The target is 3-hydroxyisobutyrate dehydrogenase from Streptomyces.

Target sequence: MVAMPVCRDETIIGSEIVVRGEGGFEAIWSAREPRSTEAREGVFQVNSPRDFATVTKELSGSLPKTFYLELVHIRDGEETTRSGYVDLDKARSAELADGEFVTHKGDVMTRAEINAQLSCNKRE

Starting nanobody, numbered sequentially along the chain: QLQLVESGGGLVQAGGSMRLSCAASGSIEYYIMGWHRQAPGKQRELVAAINDDFTYYDDSVKGRFTISRDNTKNTVYLQMNSLKVEDTAVYYCARLRLRGLTAEYWGQGTQVTVSS

The predicted pose of the binder on its target:
């Protein structure tokens, strides 16, 4: 599982897997309406369509070793994306304790540590 | 609301160098940042983009311009070397979506003028 940081005041509405092709960046998988608690909190099992109510683009082949994971979210009524580059060999080699997640960079952190990276979650 | 503030523009002689900076009011690490430019009478065009994995450059600037960033300062840079008169434009910092590298947020722009 790969965890992306999320803001307390945003809603996760979807996710995409995006790769670089000859003509630019293309989605190879897209899904909307997170169903699982994990997906609503920005934690995704790679290539797990059951985390979402709707798969809007199905993966036609195997998942590549490297890709971009996009988190589609709404904050203050505006839809936007946050992305992270994922290397599956790094993500799979992490040894995780309870409450730990692997980040897109391959670091092991708690949910709180991951989310503290965003300015929207910092104390003022 | 993300704010992007460019600085470093001005007048420079052809063949010279200039470094632009873009300060963001929030984290840039999980986003794609880029520079666009708009020459007089032309449409705004992407010049360079960066995230934690890749850099992109328009063919007209490859080998002359370098995009970089400092995530601890939430700042993106554009080092412009071997400047040509055709590089004259207003340069805009932007935060981009990955697909299509389309801009979601823009800075106010900074003028770069290259004189012969």
């Amino acid at each position: 599982m790969v965890a992306m940081p999320v803001c307390r005041d945003e809603t996760i509405i979807g996710s995409e897997i995006v790769v670089r092709g000859e003509g630019g960046f293309e989605a190879i998988w897209s899904a909307r309406e997170p169903r699982s608690t994990e997906a609503r909190e920005g934690v995704f099992q790679v290539n797990s369509p059951r985390d979402f109510a709707t798969v809007t683009k199905e993966l036609s082949g195997s998942l590549p070793k490297t890709f971009y994971l996009e988190l589609v979210h709404i904050r203050d009524g505006e839809e936007t994306t946050r992305s992270g580059y994922v290397d599956l060999d790094k993500a799979r080699s992490a040894e995780l304790a309870d409450g730990e997640f692997v980040t897109h960079k391959g670091d092991v952190m708690t949910r709180a540590e991951i989310n503290a990276q965003l300015s929207c979650n910092k104390r003022e | 609301q993300l704010q992007l503030v460019e600085s470093g523009g001005g007048l420079v002689q052809a063949g010279g160098s200039m470094r632009l900076s873009c300060a963001a009011s929030g984290s840039i690490e999980y986003y794609i940042m880029g520079w666009h430019r708009q020459a007089p009478g032309k449409q705004r065009e992407l010049v360079a983009a960066i995230n934690d994995d890749f850099t992109y450059y328009d063919d007209s600037v490859k080998g002359r311009f370098t995009i970089s960033r400092d995530n601890t300062k939430n700042t993106v840079y554009l080092q412009m070397n071997s400047l040509k008169v055709e590089d004259t434009a207003v340069y805009y910092c932007a935060r981009l979506r990955l697909r299509g590298l389309t801009a979601e947020y823009w800075g106010q722009g900074t003028q770069v003028t290259v004189s012969s």

All structures here are computed rather than measured, so every effect on binding is a prediction.

## Round 1: T102G

T102G removes a CDR3 side chain that has no steady contact with the target. The variant scores level with the starting design, which remains the baseline. Glycine makes no contact either, and although binder Y105 gains a hydrogen bond to target E78, no benefit follows.

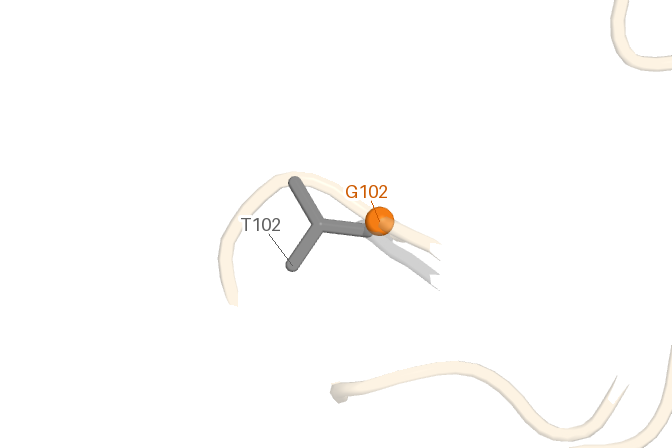
T102G, with no target residue near enough to draw; close-ups show old side chains in gray, new ones in orange and target residues in blue. These views use one predicted model apiece and draw its polar contacts as dashes; some don't hold up in repeat predictions, and the text doesn't count them.

## Round 2: N51K/R99S

In CDR2, N51 only grazes target Y68, while R99 in CDR3 lies across target E16, V18 and A27 and forms a salt bridge with E16. N51K/R99S performs like the baseline in silico and is not kept. K51 meets target Y68 and S83, and the S99 backbone hydrogen-bonds to target E70, but binder D53 loses Y68. Gains and losses may cancel.

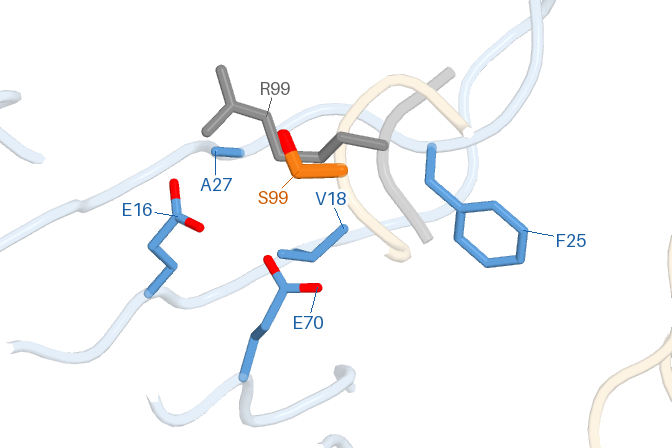
R99S with target E16, V18, F25, A27 and E70.

## Round 3: L101K

L101K replaces a CDR3 leucine that rests against target F25. The mutation is predicted to destabilize the complex, and the binder can no longer be placed with confidence. The phenyl ring probably favors a branched nonpolar neighbor over a flexible, charged one.

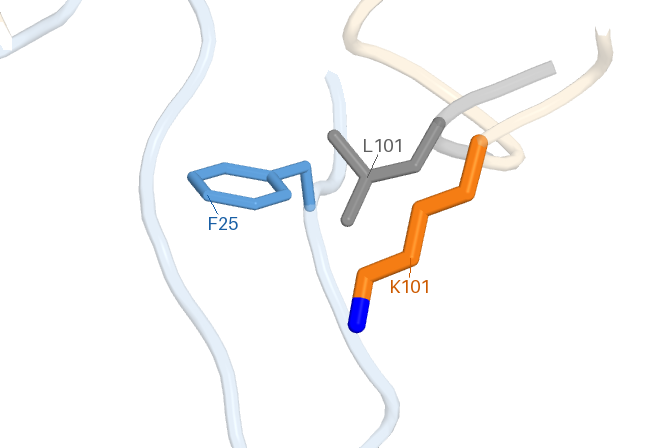
L101K beside target F25.

## Round 4: Y30S/R99K

Y30 in CDR1 nestles among target P5, R82, H104 and Q117, hydrogen-bonds to Q117 and pairs backbones with target S83. Y30S/R99K removes its ring and shortens the binder's charged partner for target E16. The variant scores below the baseline and yields no reliable structure. Loss of the ring is a plausible cause, though neither mutation is tested alone.

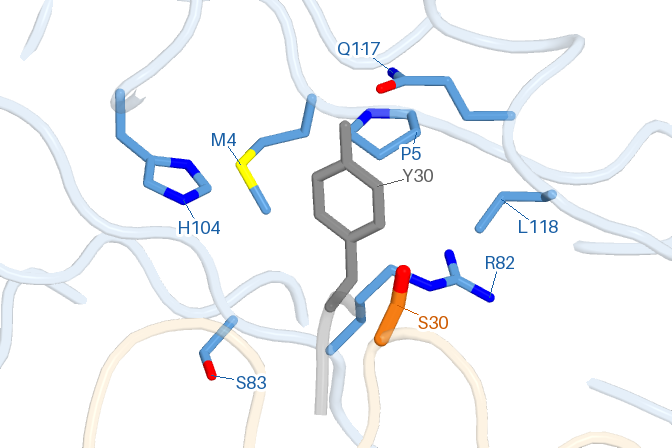
Y30S amid target P5, R82, S83, H104 and Q117.

## Round 5: R97Q/L98K

R97Q/L98K alters two CDR3 neighbors: R97 touches target T81, and L98 sits against target V18, F25 and Y68. By the model, this variant is far less likely to bind. Its placement is uncertain, but burying lysine in that hydrophobic patch would be costly. A contribution from R97Q cannot be excluded.

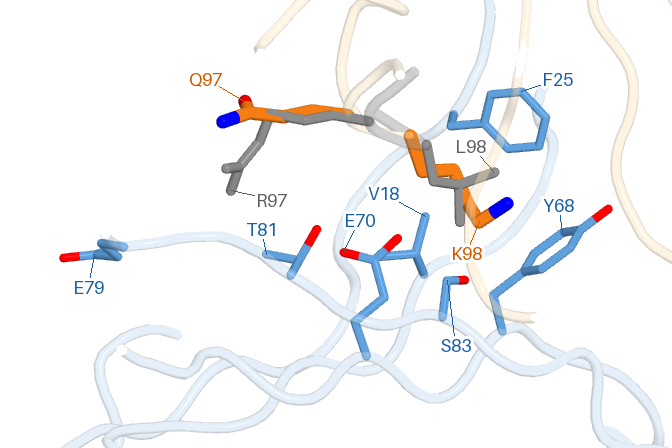
R97Q/L98K with target V18, F25, Y68, E70, E79 and T81.

## Round 6: F54D

F54D puts a carboxylate in place of a CDR2 ring that contacts target F25 and Y68. Predicted stability is about the same, and the baseline stands. D54 forms a salt bridge with target R20 and a hydrogen bond with Y68, while binder D53 lets go of that tyrosine. Polar contacts appear to compensate for the lost aromatic packing.

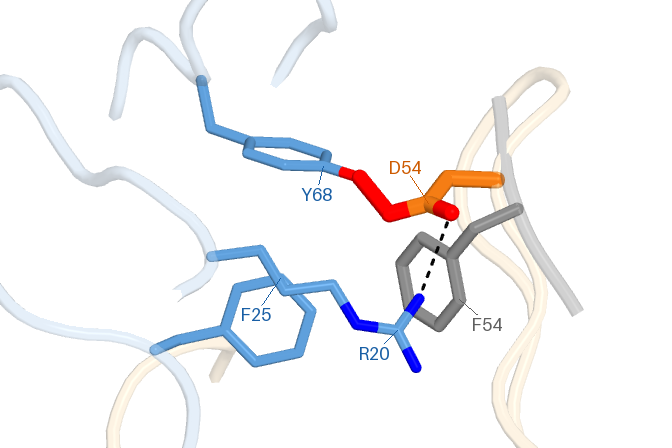
F54D near target R20, F25 and Y68.

## Round 7: R99Y

R99Y sets a neutral aromatic where the binder's arginine meets target E16, V18 and A27. It underperforms the baseline in silico. No dependable complex emerges, so the cause is unclear; tyrosine may fail to replace the interactions that arginine gives up.

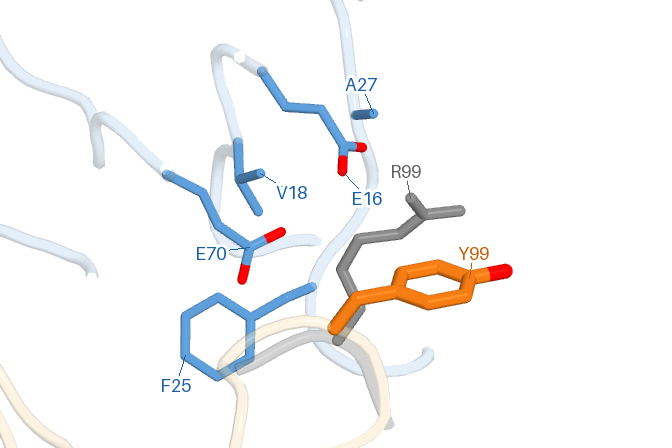
R99Y with target E16, V18, F25, A27 and E70.

## Round 8: R99W

R99W exchanges the same arginine, and its salt bridge to target E16, for a larger ring. The score is comparable to the baseline's, and the mutation is set aside. W99 lies against target E16, E26 and A27, suggesting that the positive charge is dispensable when other contacts take its place.

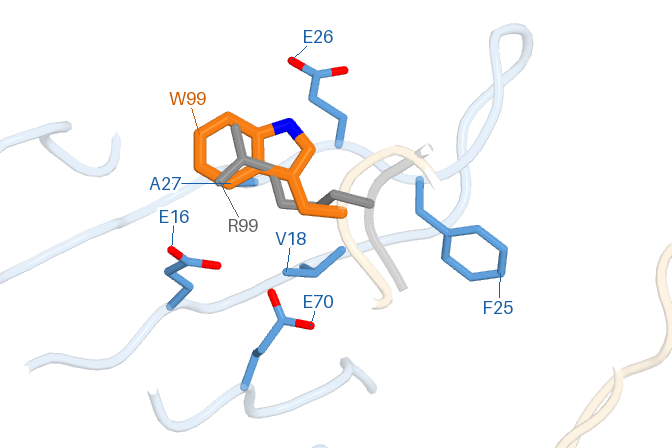
R99W with target E16, V18, F25, E26, A27 and E70.

## Round 9: D52H

D52 in CDR2 makes only glancing contact with target Y85, H104 and K105. D52H is inferior to the baseline by the score. Histidine leans on target H104, but binder S27 loses its hydrogen bond to target S119, and binder R99 leaves target V18 and A27. The added bulk may shift the binder enough to disturb distant contacts.

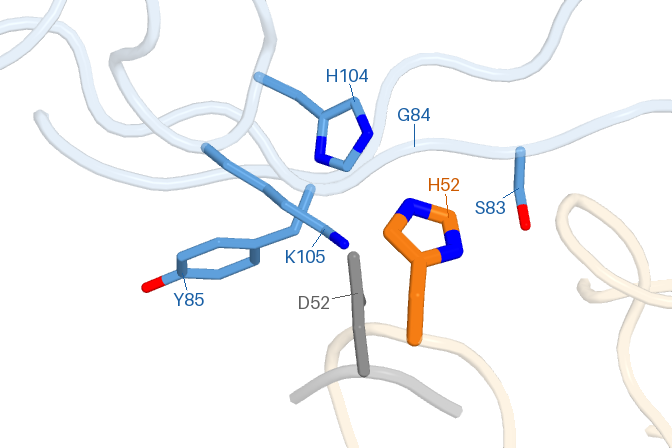
D52H near target S83, G84, Y85, H104 and K105.

## Round 10: D53M/R99F

Binder D53 touches target Y68 and Y85, hydrogen-bonding to the former, and binder R99 pairs with target E16. D53M/R99F makes both positions nonpolar. The result scores far below the baseline, with no trustworthy binding geometry. Phenylalanine may share tyrosine's difficulty at position 99, but the two mutations cannot be separated.

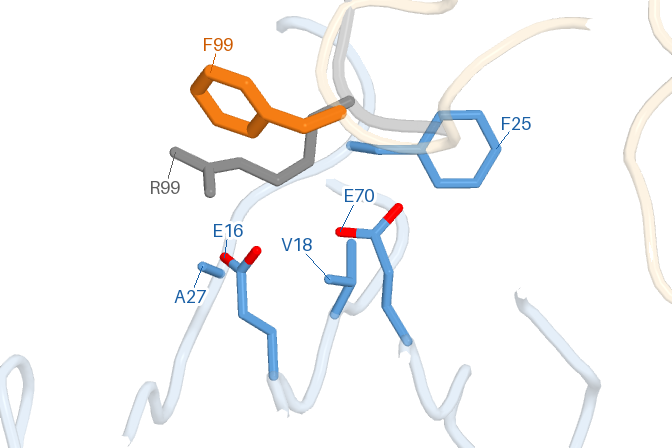
R99F with target E16, V18, F25, A27 and E70.

## Round 11: Y30S/I32E

Y30S/I32E takes the CDR1 ring away from target P5, R82, H104 and Q117, and adds a charge where binder I32 brushes target S83. The pair is predicted to destabilize the complex, and its contacts cannot be reliably modeled. A second setback involving Y30S points toward the ring, although the glutamate may also be unwelcome.

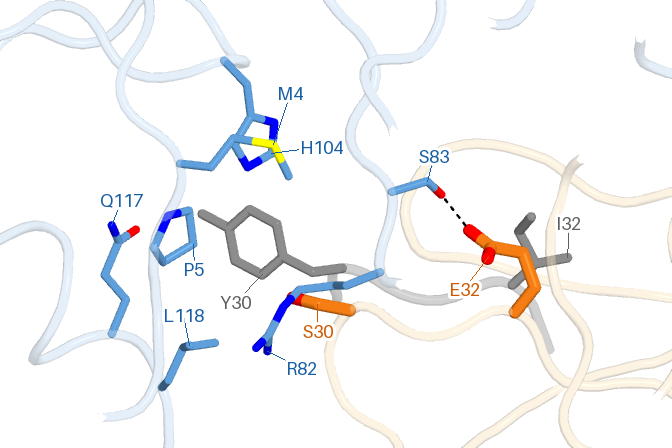
Y30S/I32E with target P5, R82, S83, H104 and Q117.

## Round 12: E29T

E29T removes the CDR1 salt bridge to target K105. By the model, binding is about as likely as before, and the baseline is retained. T29 finds no lasting partner. The ion pair probably contributes little, as is common when water competes for both charges.

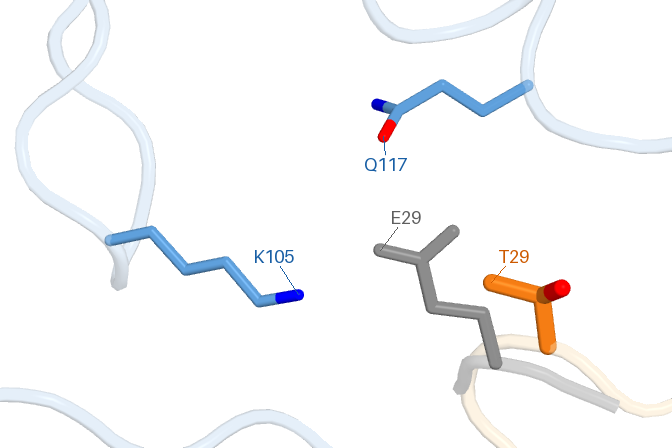
E29T near target K105 and Q117.

## Round 13: R97F

R97F swaps the CDR3 arginine lying against target T81 for an aromatic residue. It roughly ties with the baseline and is not adopted. F97 settles against target T80 instead, so this stretch of strand seems to accept either side chain. That tolerance casts more suspicion on L98K in round 5.

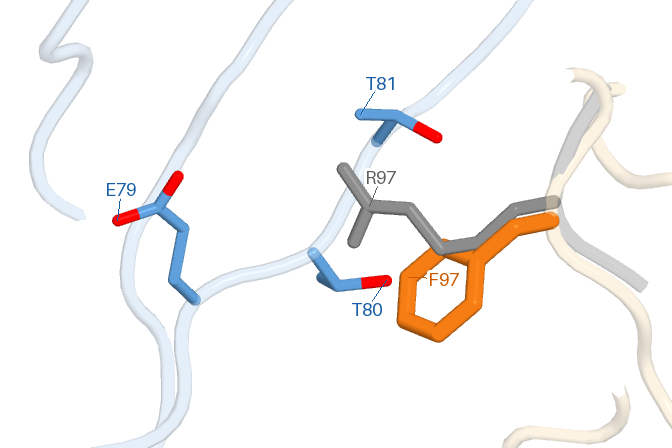
R97F beside target E79, T80 and T81.

## Round 14: D53L/F54D

D53L/F54D reverses the order of acidic and hydrophobic residues in CDR2, where D53 contacts target Y68 and Y85, and F54 contacts target F25 and Y68. The variant outperforms the baseline in silico and replaces it.

L53 rests on target Y85, while D54 forms a salt bridge with target R20, touches F25 and hydrogen-bonds to Y68. Binder N51 also gains a hydrogen bond to Y68, and the backbone of binder T55 gains one to R20. Since F54D alone is neutral, the gain appears to need D53L, by itself or in partnership. Leucine may suit the Y85 ring while D54 takes over the polar role.

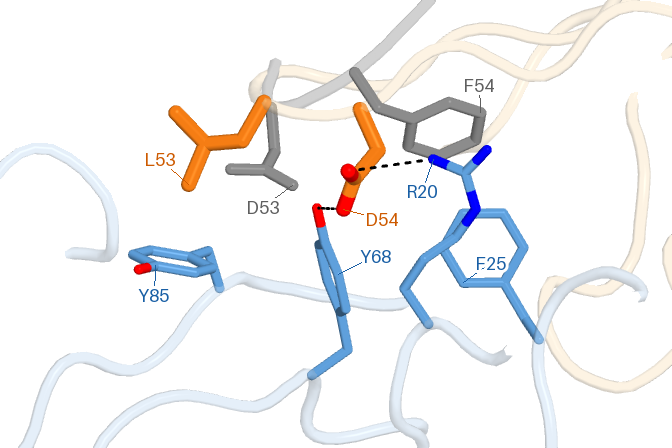
D53L/F54D with target R20, F25, Y68 and Y85.

## Round 15: N51K

N51K lengthens and charges a binder side chain that now touches and hydrogen-bonds to target Y68. It scores below the new baseline. K51 reaches target S83 and bonds to Y68 through its own backbone, but binder L53 loses target Y85, and the links from binder D52 to target H104 and binder D54 to target R20 lose their polar character. Lysine seems to unsettle the rearranged loop.

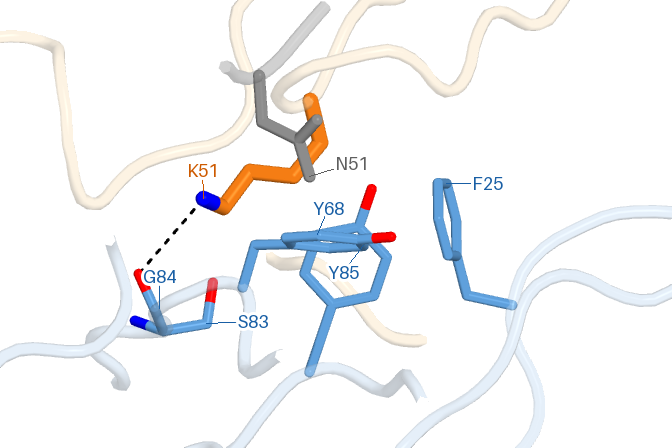
N51K among target F25, Y68, S83, G84 and Y85.

## Round 16: I32A

I32A trims a CDR1 residue that only skims target F25 in this baseline. The mutation is predicted to stabilize the complex and is carried forward. A32 has no steady target contact, and both the hydrogen bond from binder D52 to target H104 and the salt bridge from binder D54 to target R20 disappear. The contacts do not explain the gain.

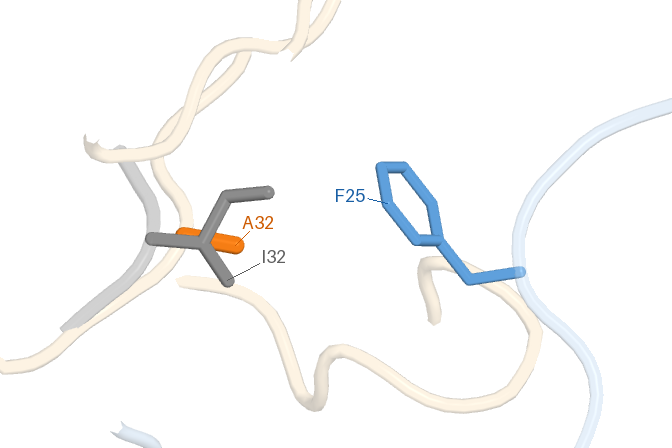
I32A near target F25.

## Round 17: R99S

Binder R99 now contacts target E16 and A27, with a salt bridge to E16 and a backbone hydrogen bond to target E70. R99S is superior by the score and joins the baseline. Serine keeps the backbone bond, adds hydrogen bonds to E16 and E70, and touches target V18. A compact hydroxyl may serve both carboxylates without the cost of immobilizing arginine. In round 2, N51K or the different background may have hidden this benefit.

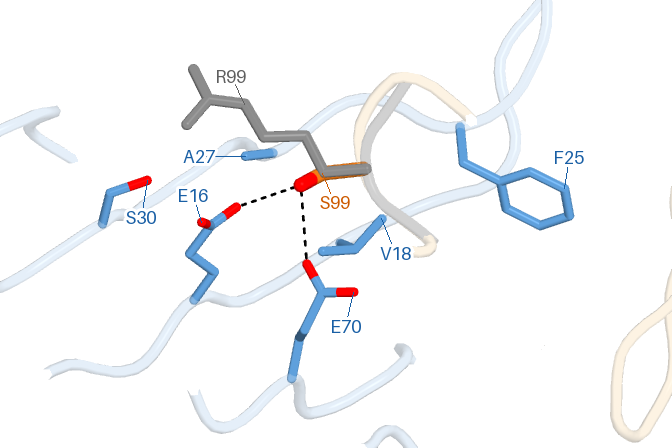
R99S with target E16, V18, F25, A27, S30 and E70.

## Round 18: Y30F/L53G

Y30F/L53G removes the hydroxyl from binder Y30, which hydrogen-bonds to target Q117, and the binder side chain that covers target Y85. The pair underperforms the baseline in silico. F30 preserves the ring's packing without the Q117 bond, G53 has no stable contact, and binder N51 loses its hydrogen bond to target Y68. Glycine may both uncover Y85 and loosen CDR2.

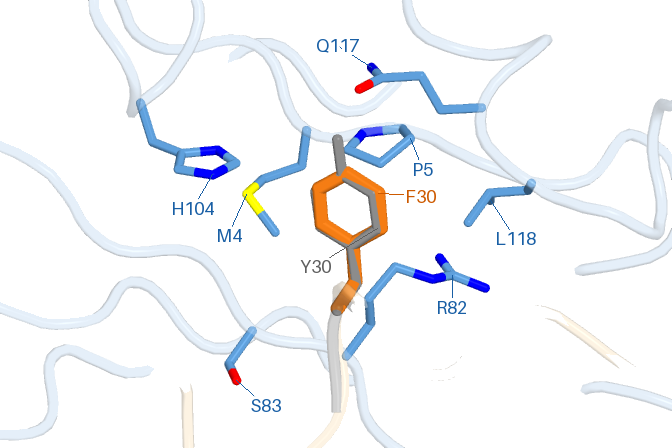
Y30F amid target P5, R82, S83, H104, Q117 and L118.

## Round 19: Y30F

Y30F alone alters the binder ring held among target P5, R82, H104, Q117 and L118. It scores on a par with the baseline, which keeps its tyrosine. Only the hydrogen bond to Q117 is lost. The hydroxyl thus seems expendable, which implicates L53G in the previous round.

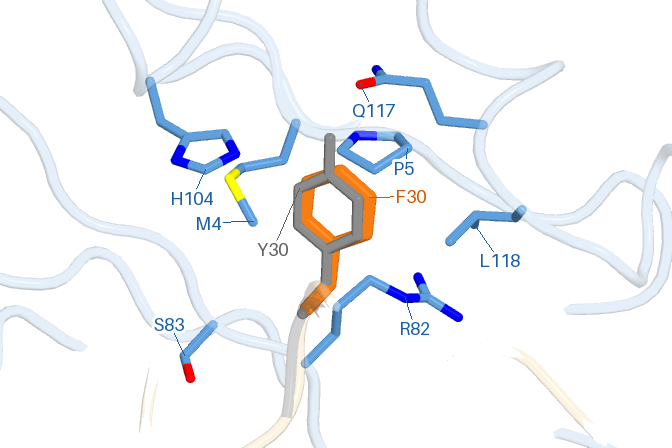
Y30F with target M4, P5, R82, S83, H104, Q117 and L118.

## The best design and what the predictions favor

The best design carries I32A/D53L/F54D/R99S. It scores far above the starting nanobody, and its interface is modeled with confidence.

Final sequence: QLQLVESGGGLVQAGGSMRLSCAASGSIEYYAMGWHRQAPGKQRELVAAINDLDTYYDDSVKGRFTISRDNTKNTVYLQMNSLKVEDTAVYYCARLRLSGLTAEYWGQGTQVTVSS

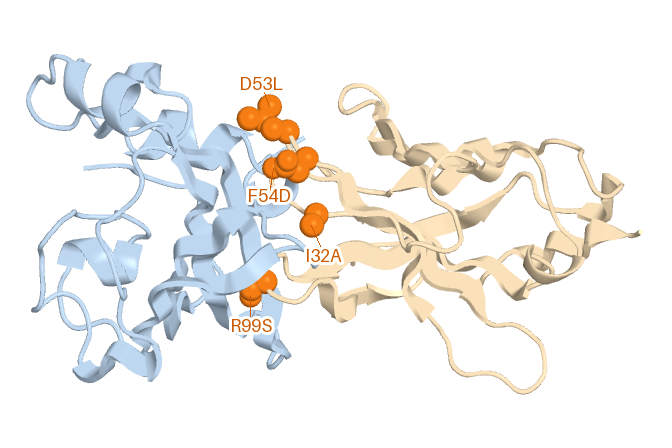
The final complex, with the target in pale blue, the binder in pale orange and side chains that differ from the start as orange spheres.

The predictions favor a binder anchored by nonpolar packing from all three loops. Position 30 does best with an aromatic ring, tyrosine or phenylalanine, against target P5, R82, H104, Q117 and L118. Leucines at binder positions 98 and 101 suit the patch formed by target V18, F25 and Y68, and another at 53 suits target Y85.

Around these anchors, the model prefers short side chains: binder N51 and D54 to hydrogen-bond with target Y68, binder S99 to engage target E16 and E70, and alanine at binder position 32. Salt bridges to target K105, R20 and E16 appear dispensable, and binder positions 29, 97 and 102 each tolerate the single mutation tried.

The predictions argue against lysine at binder position 101, probably at 98, and at 51 once CDR2 is rearranged. They also disfavor histidine at 52, tyrosine and perhaps phenylalanine at 99, and, on the evidence of paired mutations, shrinking the anchors at 30 and 53 to serine and glycine.